# Minibinder variants against a Tilletia stress-response A/B barrel domain-containing protein

The target is a stress-response A/B barrel domain-containing protein from Tilletia.

Target sequence: MVFIHVVLVKVKPEVASSKLDEFIAHVDSLKSLDVVKEKCTAVGHGPPVIADRAQGFDYGLYTHFNSRADYEVYRDDPAHRDFVRTILAPNTDSVLAYDFDNP

Starting binder sequence: SEAAARANAEALARMLRIFKEAHGLPDSPDFTRRFDRAVGEVAEYVFRNPGATTAEEIEVVERLMGEVARQSSGRDRRLVERFLRNVPSIMNA

The predicted pose of the binder on its target:
């Protein structure tokens, strides 16, 4: 059983136009977090390949876990909470979190 | 530890103020005072409950910011209600 955590965001226009590479680098830095190395079985991120279908979401991130409990450790981890507070919240207008099991 | 609880409380308070700006909530002195009071109450809860899960923190945010919404009217109330609809997504990200 794999727990799949998908996050889609609408990046603020001013970030998209002048700070997008910096934002992407910060998203990529999640791979360096101890909790991610210990709990995630896969991590990836990128812009939509087919933007017209993306309903205005312009960047995505996924993390895979062996269990919901492992995701909850990640979710509650101080370093992950810091990423949410200092990278996601100030640079995005909208965040969609979508979770499902992959039997 | 007490230091970890204080850091978590401060981080959540800071996030809520950043999220307020991102959602264009009012910046009048009266609204800011009410919002900041609610943020302080959230931070107090988090500090005093170091074992709280993100789900429990969301419930407290919703309760206390719901009071701010109830004390607001018209456009201001709609803005706070929209803010609250987005809290679970960002806090669970």
């Amino acid at each position: 059983m794999v727990f799949i955590h998908v996050v889609l965001v609408k990046v603020k226009p001013e970030v998209a136009s002048s700070k997008l590479d910096e934002f992407i680098a910060h998203v990529d830095s999640l791979k360096s977090l101890d909790v991610v190395k210990e709990k995630c079985t896969a991590v990836g991120h990128g812009p939509p390949v087919i933007a017209d279908r993306a309903q205005g979401f312009d960047y995505g991130l996924y993390t895979h876990f062996n269990s919901r409990a492992d995701y909850e450790v990640y979710r509650d981890d101080p370093a992950h909470r810091d990423f949410v507070r200092t990278i996601l919240a100030p640079n995005t207008d909208s965040v969609l979190a979508y979770d499902f099991d992959n039997p | 530890s007490e230091a970890a609880a204080r850091a978590n409380a401060e981080a959540l308070a800071r996030m809520l103020r950043i999220f307020k700006e991102a959602h264009g909530l009012p910046d009048s002195p009266d609204f800011t005072r009410r919002f900041d009071r609610a943020v302080g109450e959230v931070a107090e809860y988090v500090f005093r409950n170091p074992g709280a899960t993100t789900a429990e923190e969301i419930e407290v945010v919703e309760r206390l910011m719901g009071e701010v919404a109830r004390q607001s009217s018209g456009r201001d109330r709609r803005l706070v209600e929209r803010f609250l609809r987005n809290v679970p997504s960002i806090m669970n990200a």

All structures and binding outcomes here are computed predictions, and none comes from a laboratory measurement.

## Design 1: p.Asn8Tyr

The mutation p.Asn8Tyr, in helix 1 of the binder, is predicted to weaken binding relative to the starting sequence, which remains the incumbent. Asn8 hydrogen-bonds to target Arg81. With tyrosine there, the model cannot place the binder reliably, so the new contacts are unknown. The bulky ring may be unable to reproduce the bond made by the short amide.

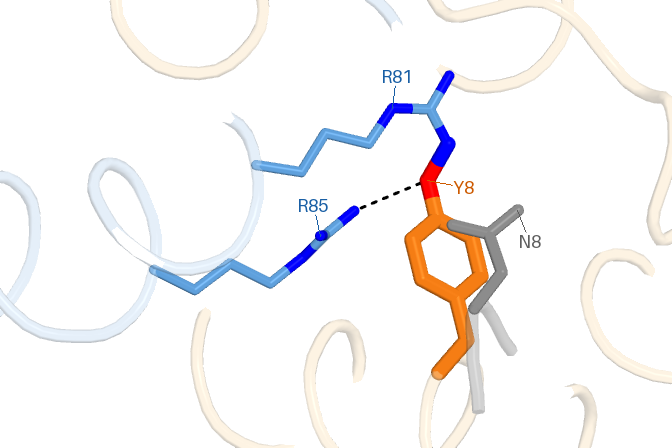
The p.Asn8Tyr site, with the old side chain in gray, the new one in orange, and target Arg81 and Arg85 in blue. In every panel, a dashed line is a polar contact in that particular model; only those that persist from model to model count as bonds in the text.

## Design 2: p.Met15Leu

With p.Met15Leu, further along helix 1, the design is a poorer predicted binder. Met15 rests against target Arg85, whereas the leucine variant has no dependable bound arrangement. Both side chains are hydrophobic, which suggests that methionine's reach and flexibility matter as well as its nonpolar character.

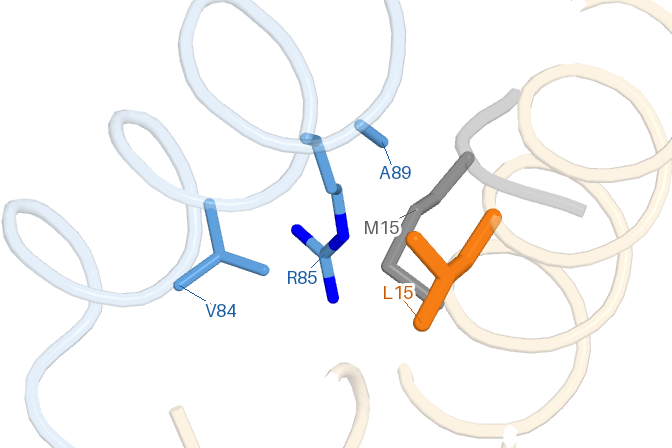
Binder p.Met15Leu beside target Val84, Arg85 and Ala89.

## Design 3: p.Met15Glu

The predicted effect of p.Met15Glu is negative. Glutamate could in principle pair with target Arg85, the residue Met15 lies against, but no trustworthy complex emerges to support that idea. Taken with the leucine result, this suggests that the site prefers a long, unbranched, uncharged side chain. Met15 stays.

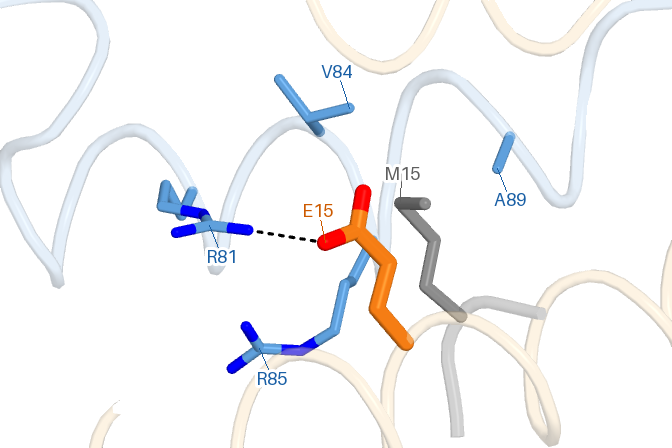
Binder p.Met15Glu with target Arg81, Val84, Arg85 and Ala89.

## Design 4: p.Glu67Arg

Reversing a charge in helix 3 with p.Glu67Arg leaves predicted binding about the same. Neither glutamate nor arginine keeps a steady contact with the target, which probably explains why the sign of the charge matters so little. The mutation is not carried forward.

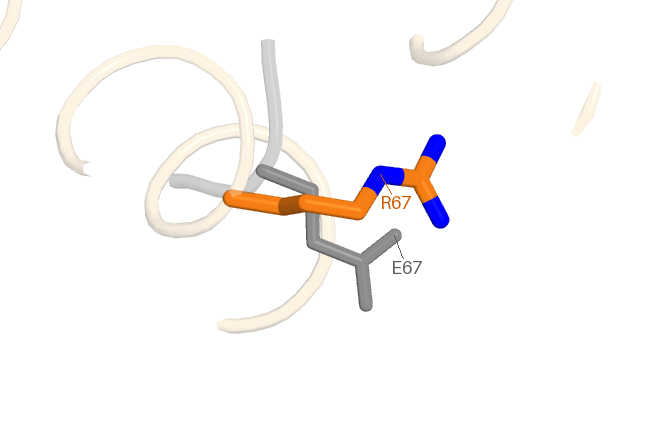
Binder p.Glu67Arg, with no target residue near enough to draw.

## Design 5: p.Thr53Trp and p.Ser89Val

Combining p.Thr53Trp, in the loop before helix 3, with p.Ser89Val, in helix 4, makes the design less likely to bind, by the model. In the incumbent, Thr53 only grazes target Arg75, Asp76 and Arg81, while Ser89 hydrogen-bonds to the backbone of target Val95. The variant's placement is uncertain. Valine lacks the hydroxyl for that bond and tryptophan may crowd the loop, but their effects cannot be separated.

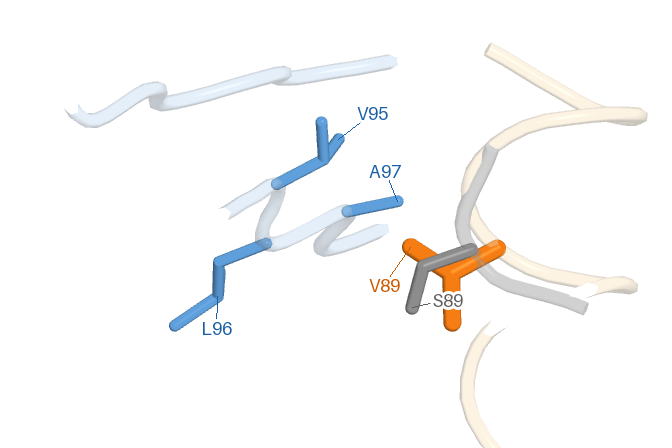
Binder p.Ser89Val next to target Val95, Leu96 and Ala97.

## Design 6: p.Ala11Ser

The helix 1 mutation p.Ala11Ser is predicted to strengthen binding, and this design becomes the incumbent. Alanine and serine both make only glancing contact with target Arg85, so the contacts do not explain the gain. A small hydroxyl may simply be a better neighbor than a methyl group for the charged end of arginine.

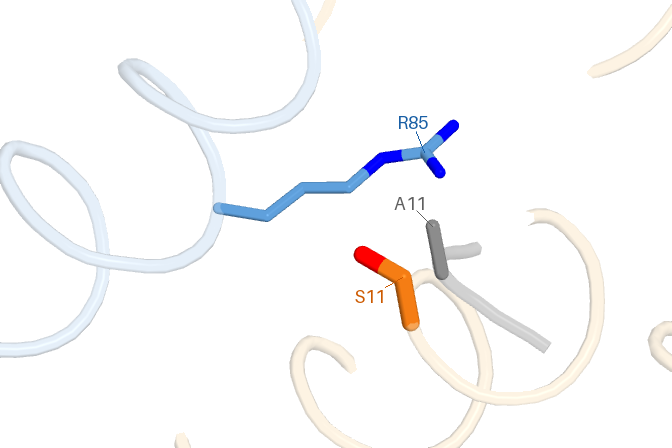
Binder p.Ala11Ser and target Arg85.

## Design 7: p.Ile18Asp and p.Val61Ile

Together, p.Ile18Asp in helix 1 and p.Val61Ile in helix 3 have a neutral predicted effect, and neither is kept. Ile18 sits against target Pro90, a contact that aspartate gives up. Binder position 61 has no lasting target contact with either side chain. The Pro90 contact may be dispensable, although compensation by Ile61 cannot be excluded.

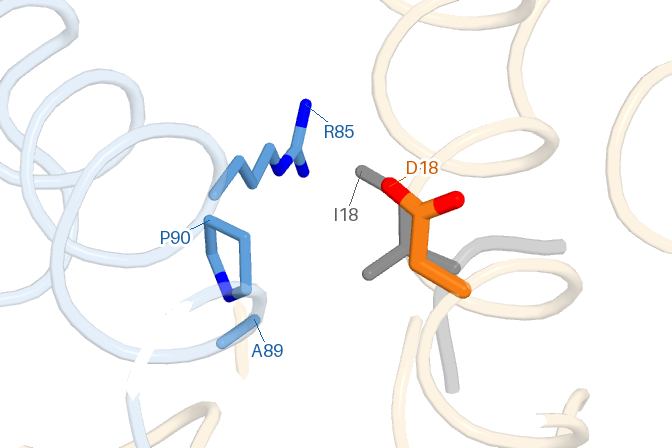
Binder p.Ile18Asp near target Arg85, Ala89 and Pro90.

## Design 8: p.Leu64Ala

Predicted binding is essentially unchanged by p.Leu64Ala, so the incumbent stands. This helix 3 position does not engage the target as either leucine or alanine. Shortening a leucine can cost a small protein some internal packing, but any such cost does not show in the binding prediction.

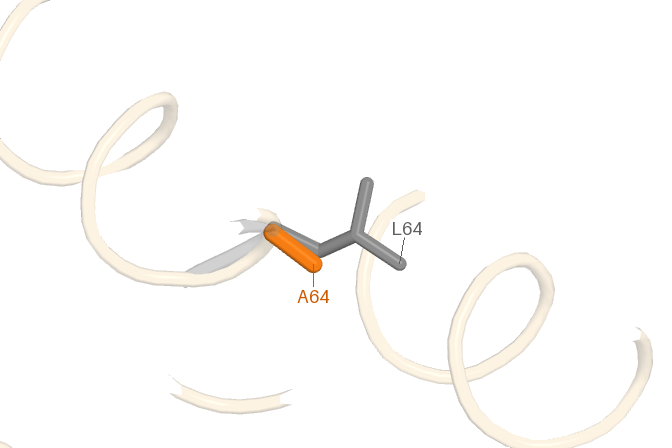
Binder p.Leu64Ala, with no target residue within drawing range.

## Design 9: p.Ala22Tyr and p.Thr54Asn

The design carrying p.Ala22Tyr in helix 1 and p.Thr54Asn in helix 3 is a much poorer predicted binder. Ala22 only brushes target Lys12 and Asp93. Thr54 is far more involved: it lies against target Arg75, hydrogen-bonds to Asp76 and Arg81, and also bonds to Asp76 through its own backbone. The variant has no reliable docked position. Disruption of the threonine network is a plausible cause, though the added tyrosine could contribute.

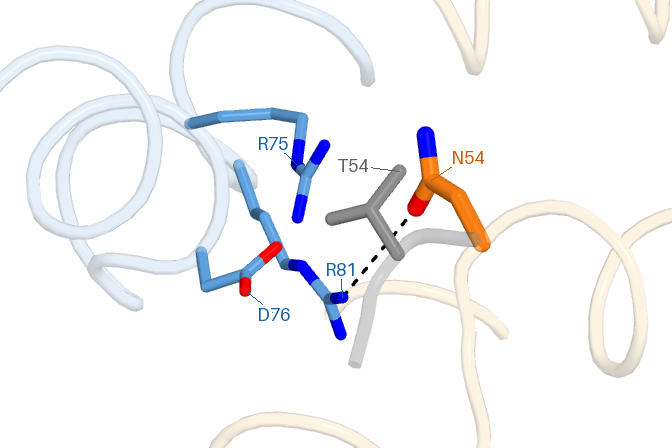
Binder p.Thr54Asn among target Arg75, Asp76 and Arg81.

## Design 10: p.Ser89Tyr

With p.Ser89Tyr, the modelled interface deteriorates. In the incumbent, Ser89 both touches target Val95 and hydrogen-bonds to its backbone. Tyrosine spreads across Val95, Leu96 and Ala97 on that target strand but loses the bond. Broader contact apparently does not make up for a hydroxyl held close to the helix. Valine, tried in design 5, also lacks that feature.

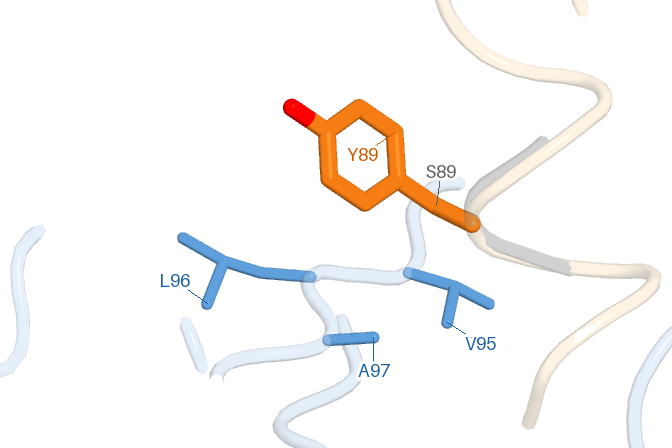
Binder p.Ser89Tyr alongside target Val95, Leu96 and Ala97.

## Design 11: p.Met91Thr

In helix 4, p.Met91Thr has a strongly negative predicted effect. Met91 makes only marginal contact with target Arg75, yet the threonine variant cannot be positioned with confidence. So light a contact does not account for the loss. Threonine is shorter, β-branched and less suited to helices, so it may disturb the binder's own structure next to the C-terminal residues that meet the target.

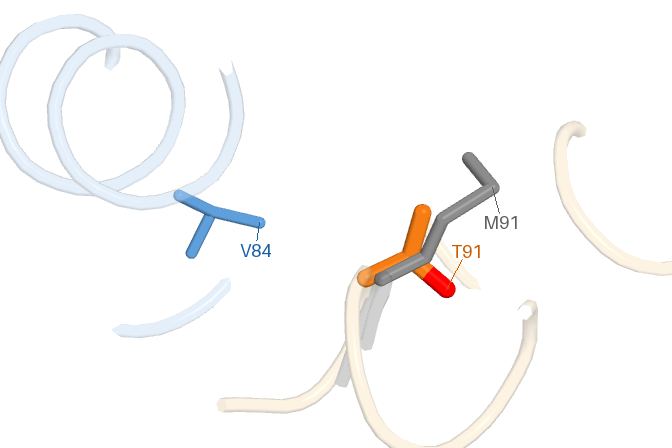
Binder p.Met91Thr shown with target Val84.

## Design 12: p.Arg48Glu and p.Leu64Ala

Pairing p.Arg48Glu in helix 2 with p.Leu64Ala in helix 3 makes no appreciable difference to predicted binding. Neither position holds a stable target contact before or after. Since p.Leu64Ala is neutral alone, the charge reversal at binder position 48 appears to be tolerated too. The incumbent still carries only p.Ala11Ser.

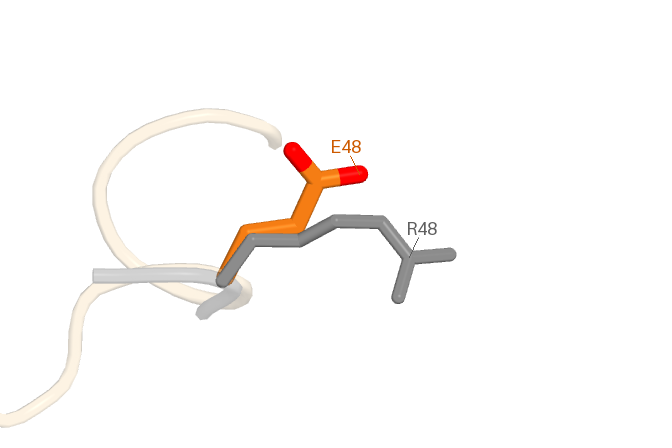
Binder p.Arg48Glu, with no target residue close enough to appear.

## Design 13: p.Ala93Asn

At the binder's C terminus, p.Ala93Asn is predicted to weaken binding greatly. The backbone of Ala93 hydrogen-bonds to target His5 and His80, and its methyl group meets target Val7. The model finds no convincing complex for asparagine. A larger, polar side chain probably fits poorly against the valine and may pull the terminal backbone away from the histidines.

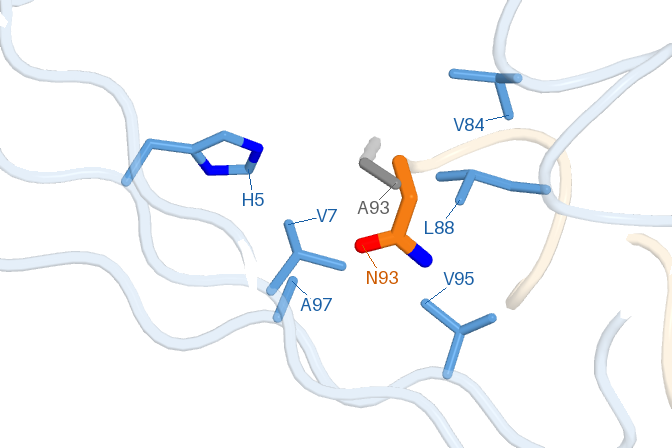
Binder p.Ala93Asn with target His5, Val7, Val84, Leu88, Val95 and Ala97.

## Design 14: p.Ser11Gln

The mutation p.Ser11Gln yields a poorer predicted binder, and Ser11 is retained. Where serine just reaches target Arg85, glutamine presses against it and adds a hydrogen bond to target Asp82. These added contacts do not explain the decline. One possibility is that fixing a long, flexible side chain in place costs more than its interactions return.

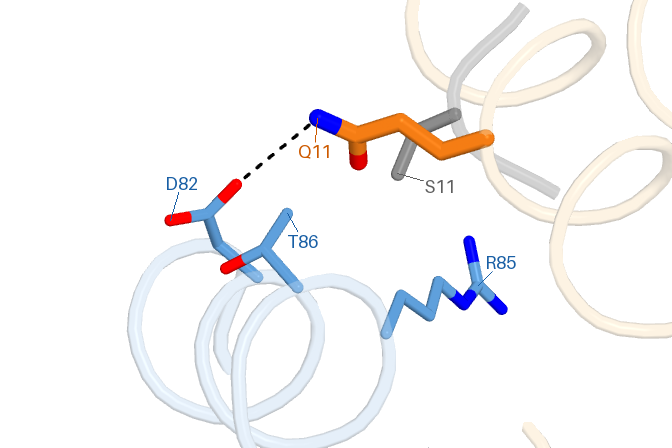
Binder p.Ser11Gln near target Asp82, Arg85 and Thr86.

## Design 15: p.Thr54His and p.Ala93Val

With both p.Thr54His and p.Ala93Val, the design is far less likely to bind, by the model. The incumbent uses Thr54 to engage target Arg75, Asp76 and Arg81, and Ala93 to engage target His5, Val7 and His80. No well-defined binding mode remains in the variant. Both mutations add bulk at positions that seem closely fitted, and either or both could be responsible.

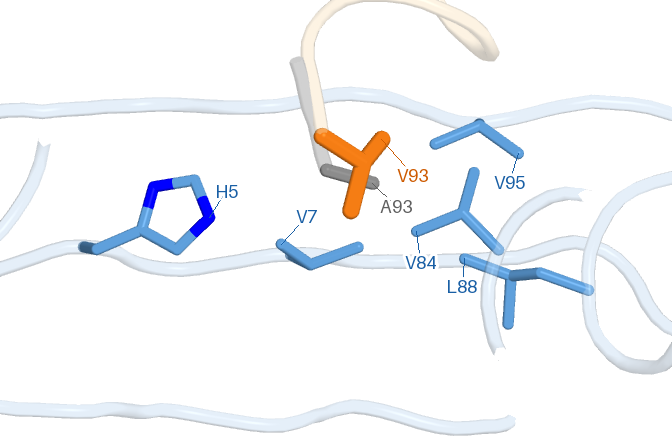
Binder p.Ala93Val with target His5, Val7, Val84, Leu88 and Val95.

## Design 16: p.Glu57Leu and p.Ile90Leu

When p.Glu57Leu in helix 3 is combined with p.Ile90Leu in helix 4, the modelled interface improves. Both join p.Ala11Ser in the incumbent.

Glu57 forms salt bridges with target Arg81 and Arg85, which Leu57 only skims. Ile90 nestles among target Val84, Leu88, Ala89 and Val95, and Leu90 keeps Val84 and Ala89 in this model. Elsewhere, binder Thr54 gains a hydrogen bond to the backbone of target Arg75. Because the mutated positions themselves lose contacts, the benefit may come from a shift in how the binder sits. Neither mutation can be credited alone.

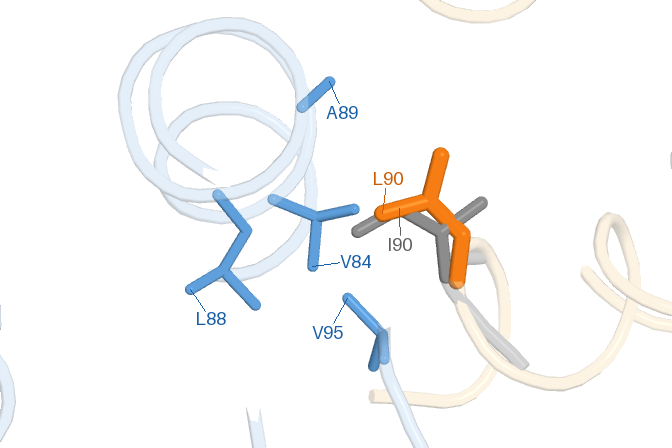
Binder p.Ile90Leu beside target Val84, Leu88, Ala89 and Val95.

## Design 17: p.Leu12Ser

For p.Leu12Ser in helix 1, the predicted effect is large and negative. Leu12 leans on target Arg85, whereas serine has no persistent target contact. Binder Asn8 also loses its hydrogen bonds to Arg85, and binder Met15 loses contact with target Ala89.

Binder Ile18 and Phe19 pick up contacts with target Arg85 and Ala89, respectively, but binder Arg14 now brings its positive charge close to Arg85. Leucine seems to help hold helix 1 in a favorable position around this target arginine, and it stays in the incumbent.

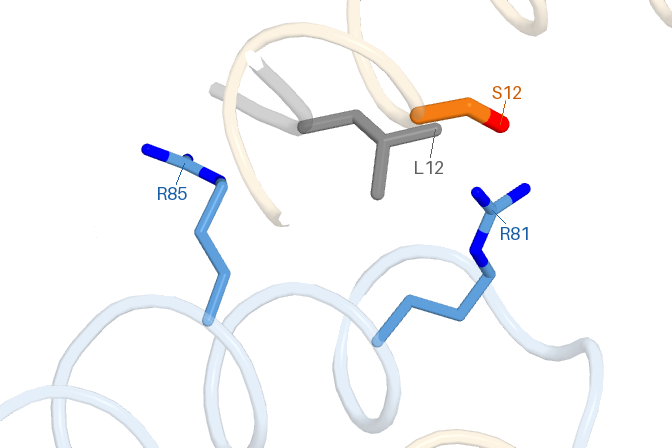
Binder p.Leu12Ser with target Arg81 and Arg85.

## Design 18: p.Pro88Val

The helix 4 mutation p.Pro88Val produces a far better predicted binder, which becomes the incumbent. Neither proline nor valine makes steady contact with the target, and the changes appear elsewhere. Binder Phe19 gains contact with target Ala89, while binder His23 and Asn86 gain hydrogen bonds to the backbones of target Asp93 and Val95, respectively. Binder Met15 loses its contact with target Ala89, and binder Ala93 its backbone bond to target His80.

Proline lacks the amide hydrogen needed for regular helical bonding. Replacing it probably lets helix 4 take a shape that fits better along the target strand.

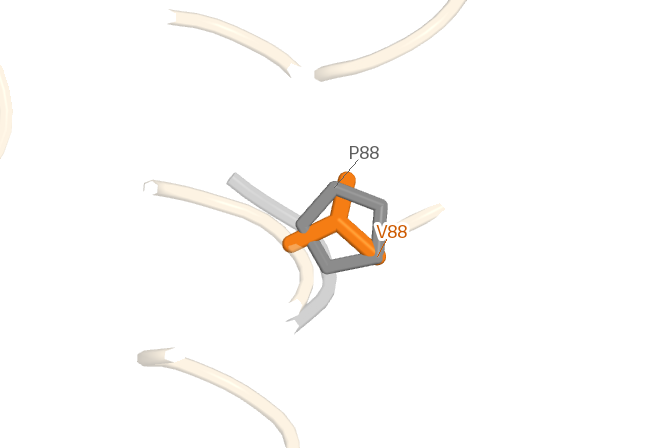
Binder p.Pro88Val, with no target residue near enough to be shown.

## Design 19: p.Thr54Arg

With p.Thr54Arg, the modelled interface deteriorates sharply. Arginine still lies against target Arg75 and forms a salt bridge with target Asp76, but it gives up threonine's hydrogen bonds and puts positive charge near target Arg75 and Arg81. Binder Asn8 and Leu12 lose their hold on target Arg85, which binder Arg14 now approaches.

New hydrogen bonds from binder Ala22 to target Lys12, and from binder Asn86 to target Asp93, do not compensate. Repulsion may contribute, but the designs containing asparagine or histidine at position 54 also fare badly, which is consistent with a need for threonine's compact bonding geometry.

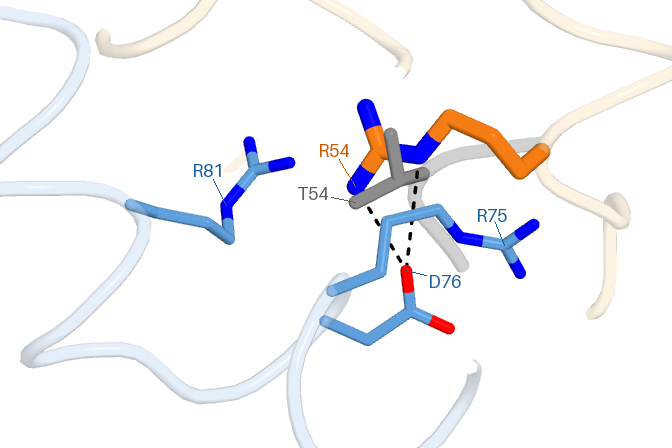
Binder p.Thr54Arg among target Arg75, Asp76 and Arg81.

## What the predictions favor

The best design overall is design 18, which carries p.Ala11Ser, p.Glu57Leu, p.Pro88Val and p.Ile90Leu. It is a far better predicted binder than the start, and its interface is modelled with confidence.

Final binder sequence: SEAAARANAESLARMLRIFKEAHGLPDSPDFTRRFDRAVGEVAEYVFRNPGATTAELIEVVERLMGEVARQSSGRDRRLVERFLRNVVSLMNA

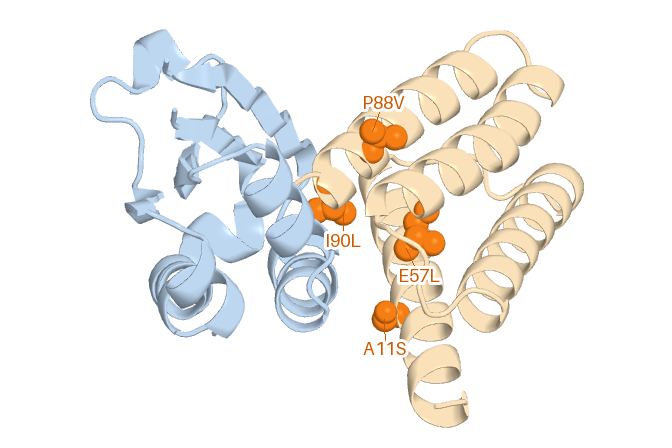
The whole final complex, with the target in pale blue, the binder in pale orange and the side chains that differ from the start as orange spheres.

Around target Arg85, the predictions favor small polar side chains alongside longer hydrophobic ones. In the final model, binder Asn8 and Ser11 hydrogen-bond to this arginine while Leu12 and Met15 lie against it. Further along helix 1, Ile18 and Phe19 cover target Pro90 and Ala89. At target Arg75, Asp76 and Arg81, the preferred partner is binder Thr54, which bonds through both its hydroxyl and its backbone. Despite the target's arginines, salt bridges from binder position 57 appear unnecessary, at least when Leu90 is present.

Along the target strand containing Asp93 and Val95, the favored design offers hydrogen bonds to the backbone from binder His23, Asn86 and Ser89. Binder Leu90 supplies an aliphatic side chain for target Val84, Leu88, Ala89 and Val95, reaching all of them in the final model. At the C terminus, binder Asn92 bonds to target His5, Tyr71 and Arg75, and the small Ala93 fits against target His5 and Val7. Residues with little direct contact matter too, since helix 4 does better with valine than proline at 88 and with methionine than threonine at 91.

The predictions argue against bulkier side chains at binder positions 8, 54, 89 and 93, glutamine at 11, shorter replacements for Leu12 or Met15, and positive charge beside the target's arginines. The mutations tried at binder positions 48, 64 and 67, away from the interface, make little predicted difference.